# Mutating a minibinder against a DbpA RNA binding domain-containing protein

The target is the DbpA RNA binding domain-containing protein from Thermoleophilaceae bacterium.

Target sequence: MAPSEAEAAPETVPEPEPEPEPEPQETRRPRHTKPRRDLDPPASKLVIAAGRAHGVEPADIVSAIVDNSRLDGEDVRNVRVLERFSLVEVPADRAADVVSKVAGSEVRGVKLELEVANR

Starting binder: QSRREAMRRFLRNLARYGRDGWRRGDRSAEVMVPLTGRWYSISDAIEMGAFIYDVSEREAERAYDRVVNQ

Every structure and every effect on binding here is a computational prediction, not a measurement.

## Step 1: tyrosine 40 to isoleucine, methionine 48 to arginine

With these two mutations, predicted binding suffers badly. In the starting binder, our first parent, Tyr40 rests against target Arg84 and Phe85, and Met48 against target Val47 and Phe85. The variant cannot be placed reliably on the target. Removing a ring and bringing charge to a nonpolar patch could each contribute.

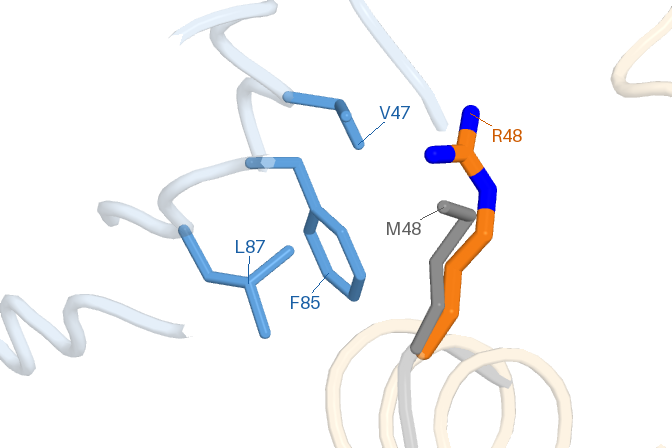
Methionine 48 to arginine, overlaid on the parent's pose, with the old side chain gray, the new one orange, and target Val47, Phe85 and Leu87 blue. Each close-up shows one of several predicted models, with close polar atoms joined by dashes; the description keeps to bonds found in a majority of the models.

## Step 2: phenylalanine 51 to glutamate

This variant is predicted to bind more tightly than the parent. Binder Phe51, in helix 2, lies against target Lys45, Arg80, Leu87, Val88 and Glu89. Glu51 keeps the backbone hydrogen bond to target Lys45, touches Leu82 and Leu87, and forms a salt bridge with Arg80. That pairing probably outweighs losses elsewhere, including the bridge from binder Glu30 to target Arg84. The variant becomes the parent.

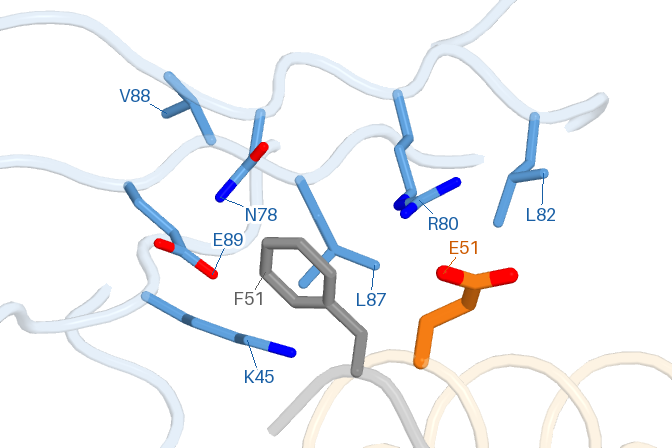
Phenylalanine 51 to glutamate, among target residues including Lys45, Arg80, Leu82 and Leu87.

## Step 3: methionine 32 to phenylalanine, glutamate 47 to arginine

Computed affinity after these mutations stands above the parent's. Binder position 32, in strand 1, has no lasting target contact before or after. In helix 2, Arg47 leans on target Leu82 just as Glu47 does. The contacts do not explain the gain, and both mutations carry forward.

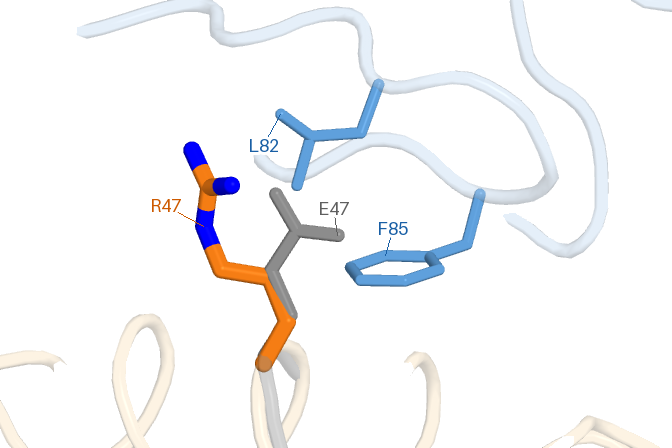
Glutamate 47 to arginine, beside target Leu82 and Phe85.

## Step 4: arginine 38 to valine, isoleucine 52 to glutamine, aspartate 54 to glutamine

The binder takes three mutations, and what follows is a severe predicted impairment, with no dependable pose. In the parent, Arg38 pairs with target Glu113, Asp54 pairs with target Lys45, and Ile52 touches target Ala117. The replacements cannot form salt bridges, and position 52 turns polar, any of which may matter. The parent stays.

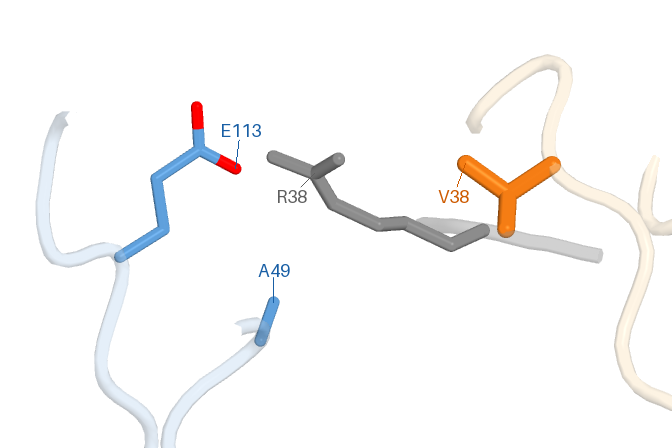
Arginine 38 to valine, overlaid on the parent's pose near target Ala49 and Glu113.

## Step 5: arginine 47 to valine, methionine 48 to isoleucine, isoleucine 52 to leucine

As a result of these mutations, much predicted affinity is lost. The parent's residues meet target Leu82, Phe85 and Ala117 respectively, while the variant's placement is uncertain. All the replacements are nonpolar, which suggests that helix 2 needs particular shapes as well as hydrophobicity. None is kept.

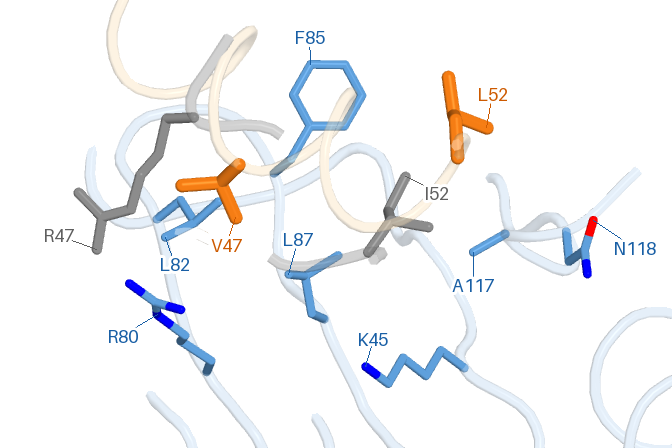
Arginine 47 to valine and isoleucine 52 to leucine, with target Leu82, Phe85 and Ala117.

## Step 6: leucine 35 to serine, arginine 38 to glutamate, arginine 47 to leucine

With this set, modelled binding suffers heavily, and no trustworthy pose emerges. The parent's Leu35 covers target Val47 and Ala117, and its Arg47 meets target Leu82. Serine offers less nonpolar surface, and binder Glu38 might repel target Glu113, the arginine's partner. The effects cannot be separated, and the set is dropped.

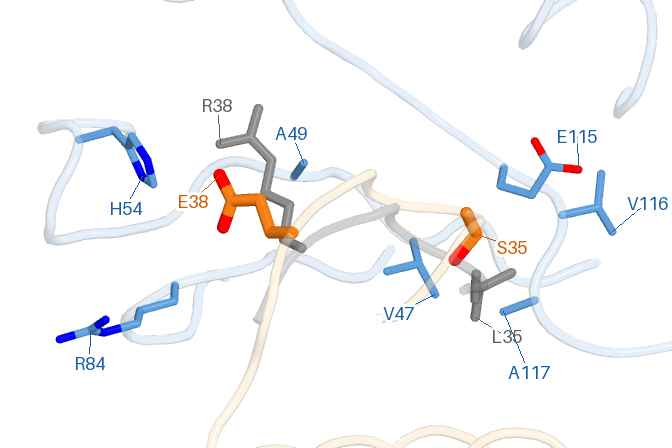
Leucine 35 to serine and arginine 38 to glutamate, with target Val47, Ala49 and Ala117.

## Step 7: proline 34 to alanine

The variant is expected to bind less tightly than the parent. Neither residue at this binder loop position holds a target contact. Proline restricts the backbone, so it may help position neighboring Leu35 and Thr36. Pro34 stays.

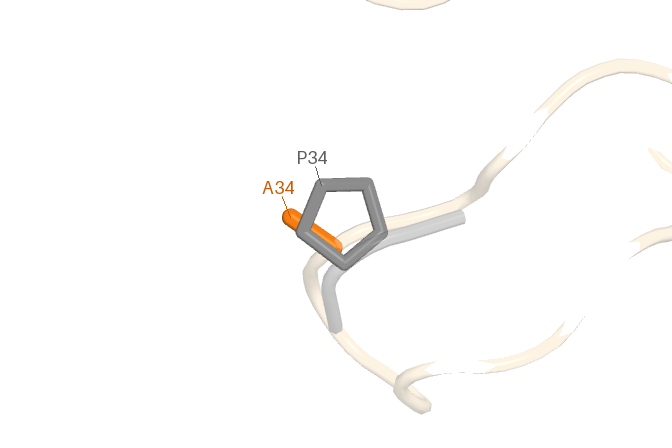
Proline 34 to alanine, with the parent overlaid on the new pose.

## Step 8: tyrosine 53 to arginine

Predicted affinity after this mutation stands far below the parent's. Binder Tyr53, in helix 2, only grazes target Ala117 and Asn118. Arg53 finds no stable partner, and the binder shifts on the target. The ring may support the binding geometry more than its light contact suggests, and it is retained.

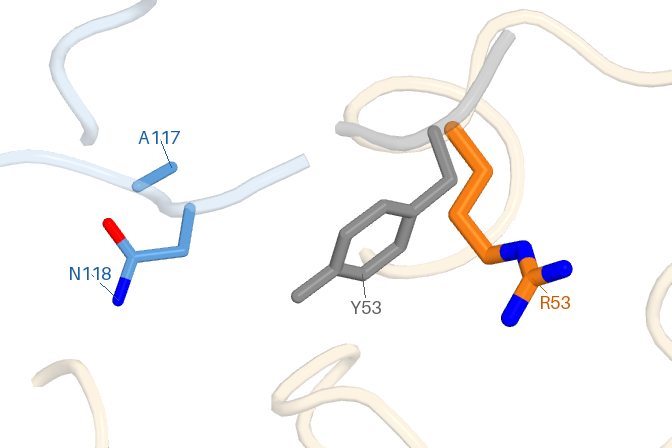
Tyrosine 53 to arginine, near target Ala117 and Asn118.

## Step 9: glutamate 51 to lysine

The binder's charge is reversed at position 51, and the computed consequence is weaker binding. Lys51 preserves the backbone hydrogen bond to target Lys45 and the packing against Leu82 and Leu87, but puts a positive charge beside Arg80. Exchanging attraction for repulsion likely explains the loss. Glu51 stays.

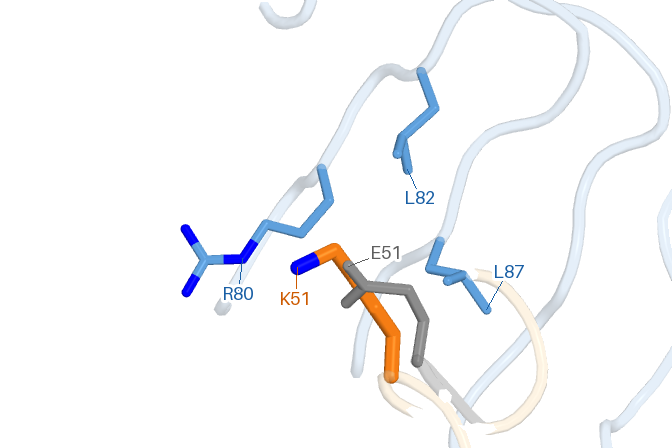
Glutamate 51 to lysine, beside target Arg80, Leu82 and Leu87.

## Step 10: isoleucine 52 to valine, tyrosine 53 to leucine, aspartate 54 to lysine

These mutations cost a great deal of predicted affinity and leave the pose unresolved. The parent's Ile52 and Tyr53 sit by target Ala117, and its Asp54 pairs with target Lys45. A lysine facing that lysine may be repelled, although the smaller side chains could also contribute. The parent is unchanged.

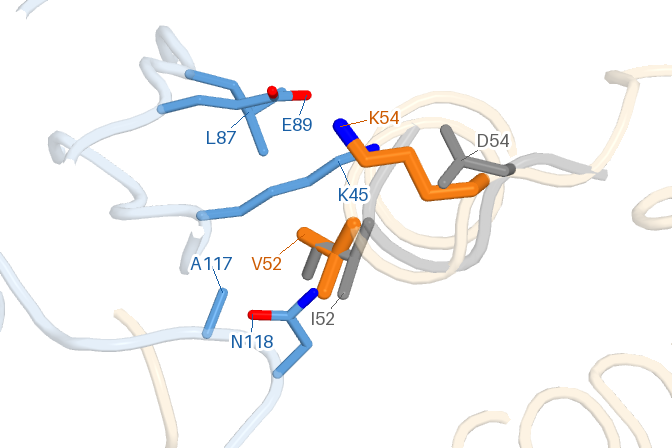
Isoleucine 52 to valine and aspartate 54 to lysine, overlaid on the parent's pose near target Lys45, Glu89 and Ala117.

## Step 11: leucine 35 to phenylalanine

With this loop mutation, predicted binding suffers sharply. Binder Leu35 touches target Val47 and Ala117, whereas Phe35 meets Val47, Leu114 and Glu115. Binder Thr36 moves from target Val47 to Ala49, which binder Arg38 leaves. Despite some new contacts elsewhere, the larger ring appears to disturb the loop's fit. Leu35 stays.

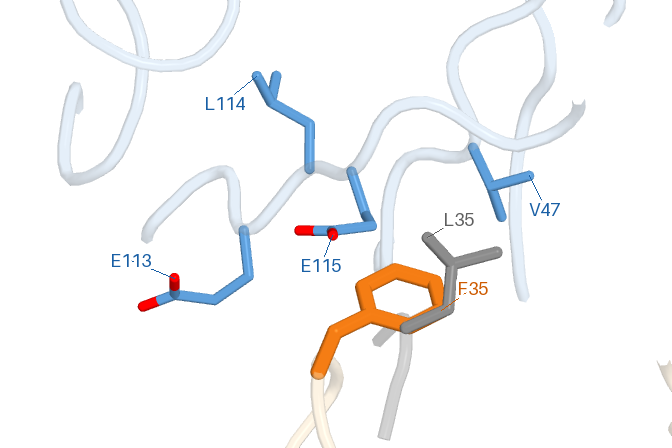
Leucine 35 to phenylalanine, with the parent overlaid on the new pose near target Val47, Leu114 and Glu115.

## Step 12: threonine 36 to glutamine, arginine 47 to leucine

This variant is predicted to bind about as tightly as the parent. Binder Thr36 rests on target Val47, while Gln36 reaches Val47 and Ala49 and hydrogen bonds to their backbone. Binder Leu47 keeps the contact with target Leu82 and adds Phe85. The extra contacts bring no net benefit, perhaps because ordering and dehydrating a flexible polar side chain has a cost. Neither mutation is adopted.

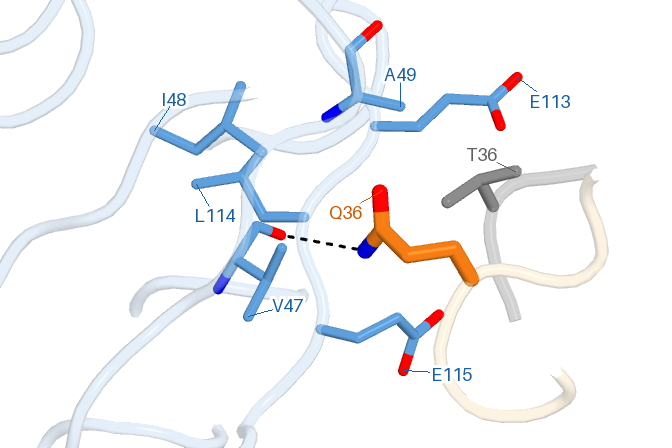
Threonine 36 to glutamine, beside target Val47, Ile48 and Ala49.

## Step 13: methionine 48 to leucine

Modelled affinity after this mutation stands far below the parent's. Binder Met48 lies against target Phe85, and Leu48 touches Val47 as well, so the contacts alone do not explain the drop. Flexible, unbranched methionine may fit this surface in a way leucine cannot. Met48 stays.

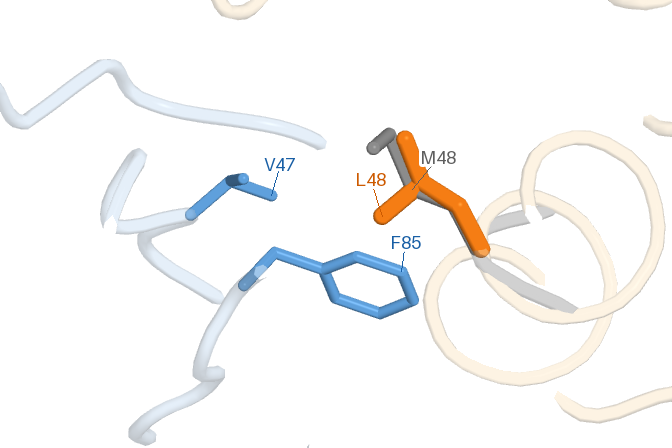
Methionine 48 to leucine, with target Val47 and Phe85.

## Step 14: glutamate 51 to arginine, isoleucine 52 to leucine

Two neighbors in helix 2 change, and a large predicted impairment follows. Binder Arg51 replaces the salt bridge to target Arg80 with a like charge and loses contact with Leu82. Binder Leu52 still touches target Ala117 and gains a backbone hydrogen bond to Lys45. Repulsion would agree with step 9, but the leucine may share responsibility. Both are discarded.

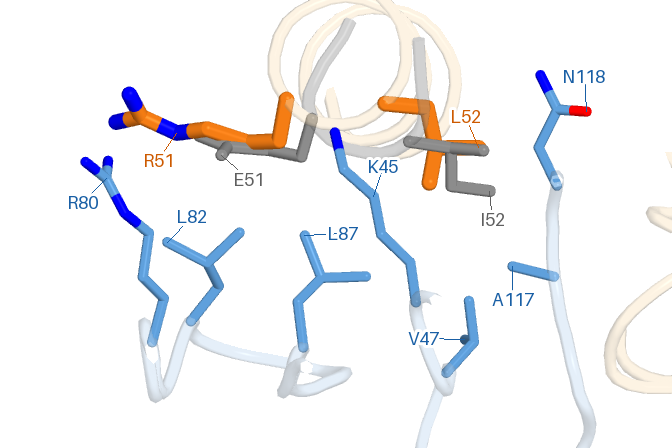
Glutamate 51 to arginine and isoleucine 52 to leucine, with target Lys45, Arg80, Leu87 and Ala117.

## Step 15: arginine 38 to tyrosine, glutamate 51 to aspartate

As a result of this pair, computed affinity falls steeply, and the pose moves. Binder position 38 leaves target Ala49 and Glu113 for His54 and Arg84. Binder Asp51 still bridges to target Arg80, but loses the Lys45 hydrogen bond and the Leu87 contact. Glutamate's extra length may matter, though the tyrosine could equally drive the change. The parent stays.

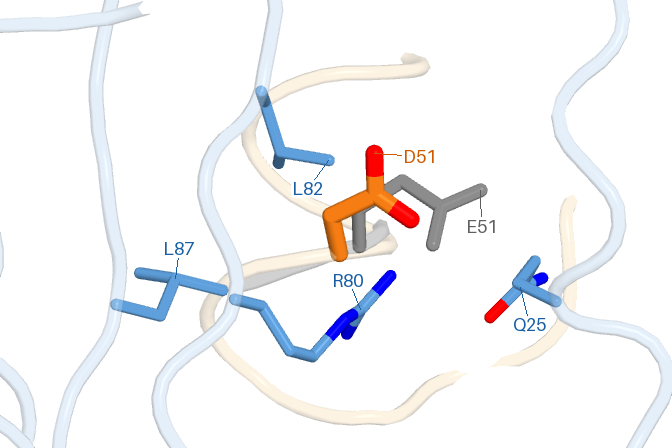
Glutamate 51 to aspartate, with the parent overlaid on the new pose near target Arg80, Leu82 and Leu87.

## Step 16: aspartate 44 to glutamate, tyrosine 64 to phenylalanine, valine 67 to isoleucine

With these three mutations, predicted binding improves. Binder Asp44, in helix 2, only brushes target Arg84 and Phe85, while the longer Glu44 forms a salt bridge with Arg84. Binder Trp39 gains a backbone hydrogen bond to the same arginine. Positions 64 and 67, in helix 3, hold no target contact before or after. The bridge is a plausible cause, though it is not tested alone. All three mutations enter the parent.

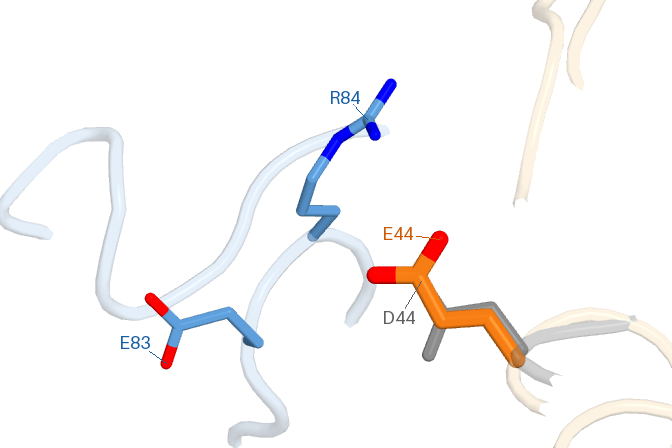
Aspartate 44 to glutamate, beside target Glu83 and Arg84.

## Step 17: glutamate 51 to phenylalanine, tyrosine 53 to phenylalanine, phenylalanine 64 to leucine

The variant is expected to bind less tightly than the new parent. Binder Phe51 packs against target Lys45, Leu87, Val88 and Glu89 but gives up the Arg80 bridge. Binder position 53 loses target Asn118, and position 64 remains out of contact. Step 2 points to the missing bridge as a likely contributor. The set is dropped.

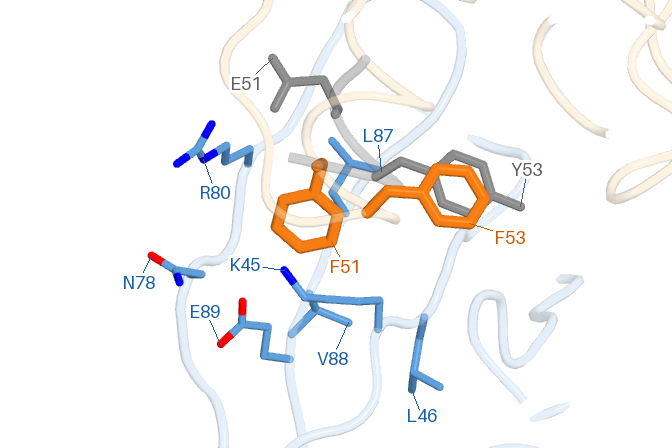
Glutamate 51 and tyrosine 53 to phenylalanine, with target Lys45, Arg80, Leu87 and Glu89.

## Step 18: glutamate 51 to serine, tyrosine 53 to alanine

Predicted affinity after these mutations stands below the parent's. Binder Ser51 keeps its contacts with target Lys45 and Leu87 but not Arg80, and binder Ala53 does not reach target Asn118. A new bridge from binder Arg3 to target Glu89, close to the like charge of Lys45, apparently does not compensate. The parent stays.

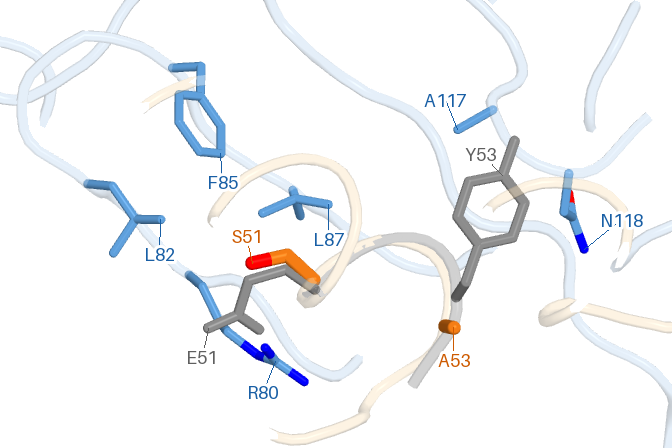
Glutamate 51 to serine and tyrosine 53 to alanine, with target Arg80, Leu87 and Asn118.

## Step 19: tryptophan 39 to phenylalanine, glutamate 44 to serine

The binder changes in strand 2 and helix 2, and modelled binding weakens. Phe39 preserves the backbone hydrogen bond to target Arg84. Binder Ser44 loses the salt bridge to that arginine and only skims target Phe85. This supports a role for Glu44, although the smaller ring at 39 may also count. Neither mutation is kept.

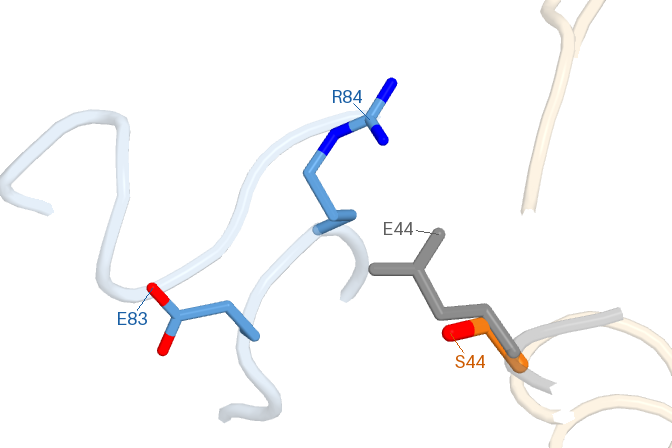
Glutamate 44 to serine, near target Glu83 and Arg84.

## The resulting binder

The best design is the variant from step 16, which also carries the mutations of steps 2 and 3. Its predicted binding is far better than that of the starting binder, and its interface is modelled with confidence.

Final binder: QSRREAMRRFLRNLARYGRDGWRRGDRSAEVFVPLTGRWYSISEAIRMGAEIYDVSEREAERAFDRIVNQ

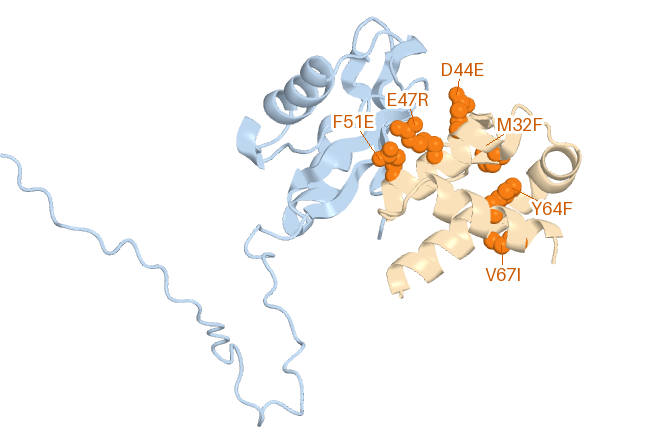
The final complex, with the target pale blue, the binder pale orange, and side chains that differ from the start as orange spheres.

## What this target wants from a binder

The predictions favor acidic side chains that reach the target's basic residues. The clearest case is binder Glu51, which pairs with target Arg80 while its backbone hydrogen bonds to Lys45. Binder Glu44 with target Arg84, and binder Asp54 with target Lys45, follow the same pattern, though their evidence comes from combined mutations.

They also favor nonpolar contacts of a specific shape: binder Leu35 on target Val47 and Ala117, and binder Met48 on target Phe85. Binder Tyr40 adds a ring against target Arg84 and Phe85, and binder Ile52 covers target Ala117 and Asn118. Every variant that replaces Tyr40, Ile52 or Arg38 fares much worse, but none of these is changed alone. Binder Pro34 and Tyr53 are worth keeping despite little direct contact, while positions 36 and 47 tolerate at least one joint substitution.

The predictions disfavor positive charge at binder positions 51 and 53, a bulky ring at 35 and a branched side chain at 48. Added contacts are not enough to raise predicted affinity here, and matching charge and shape appears to matter more.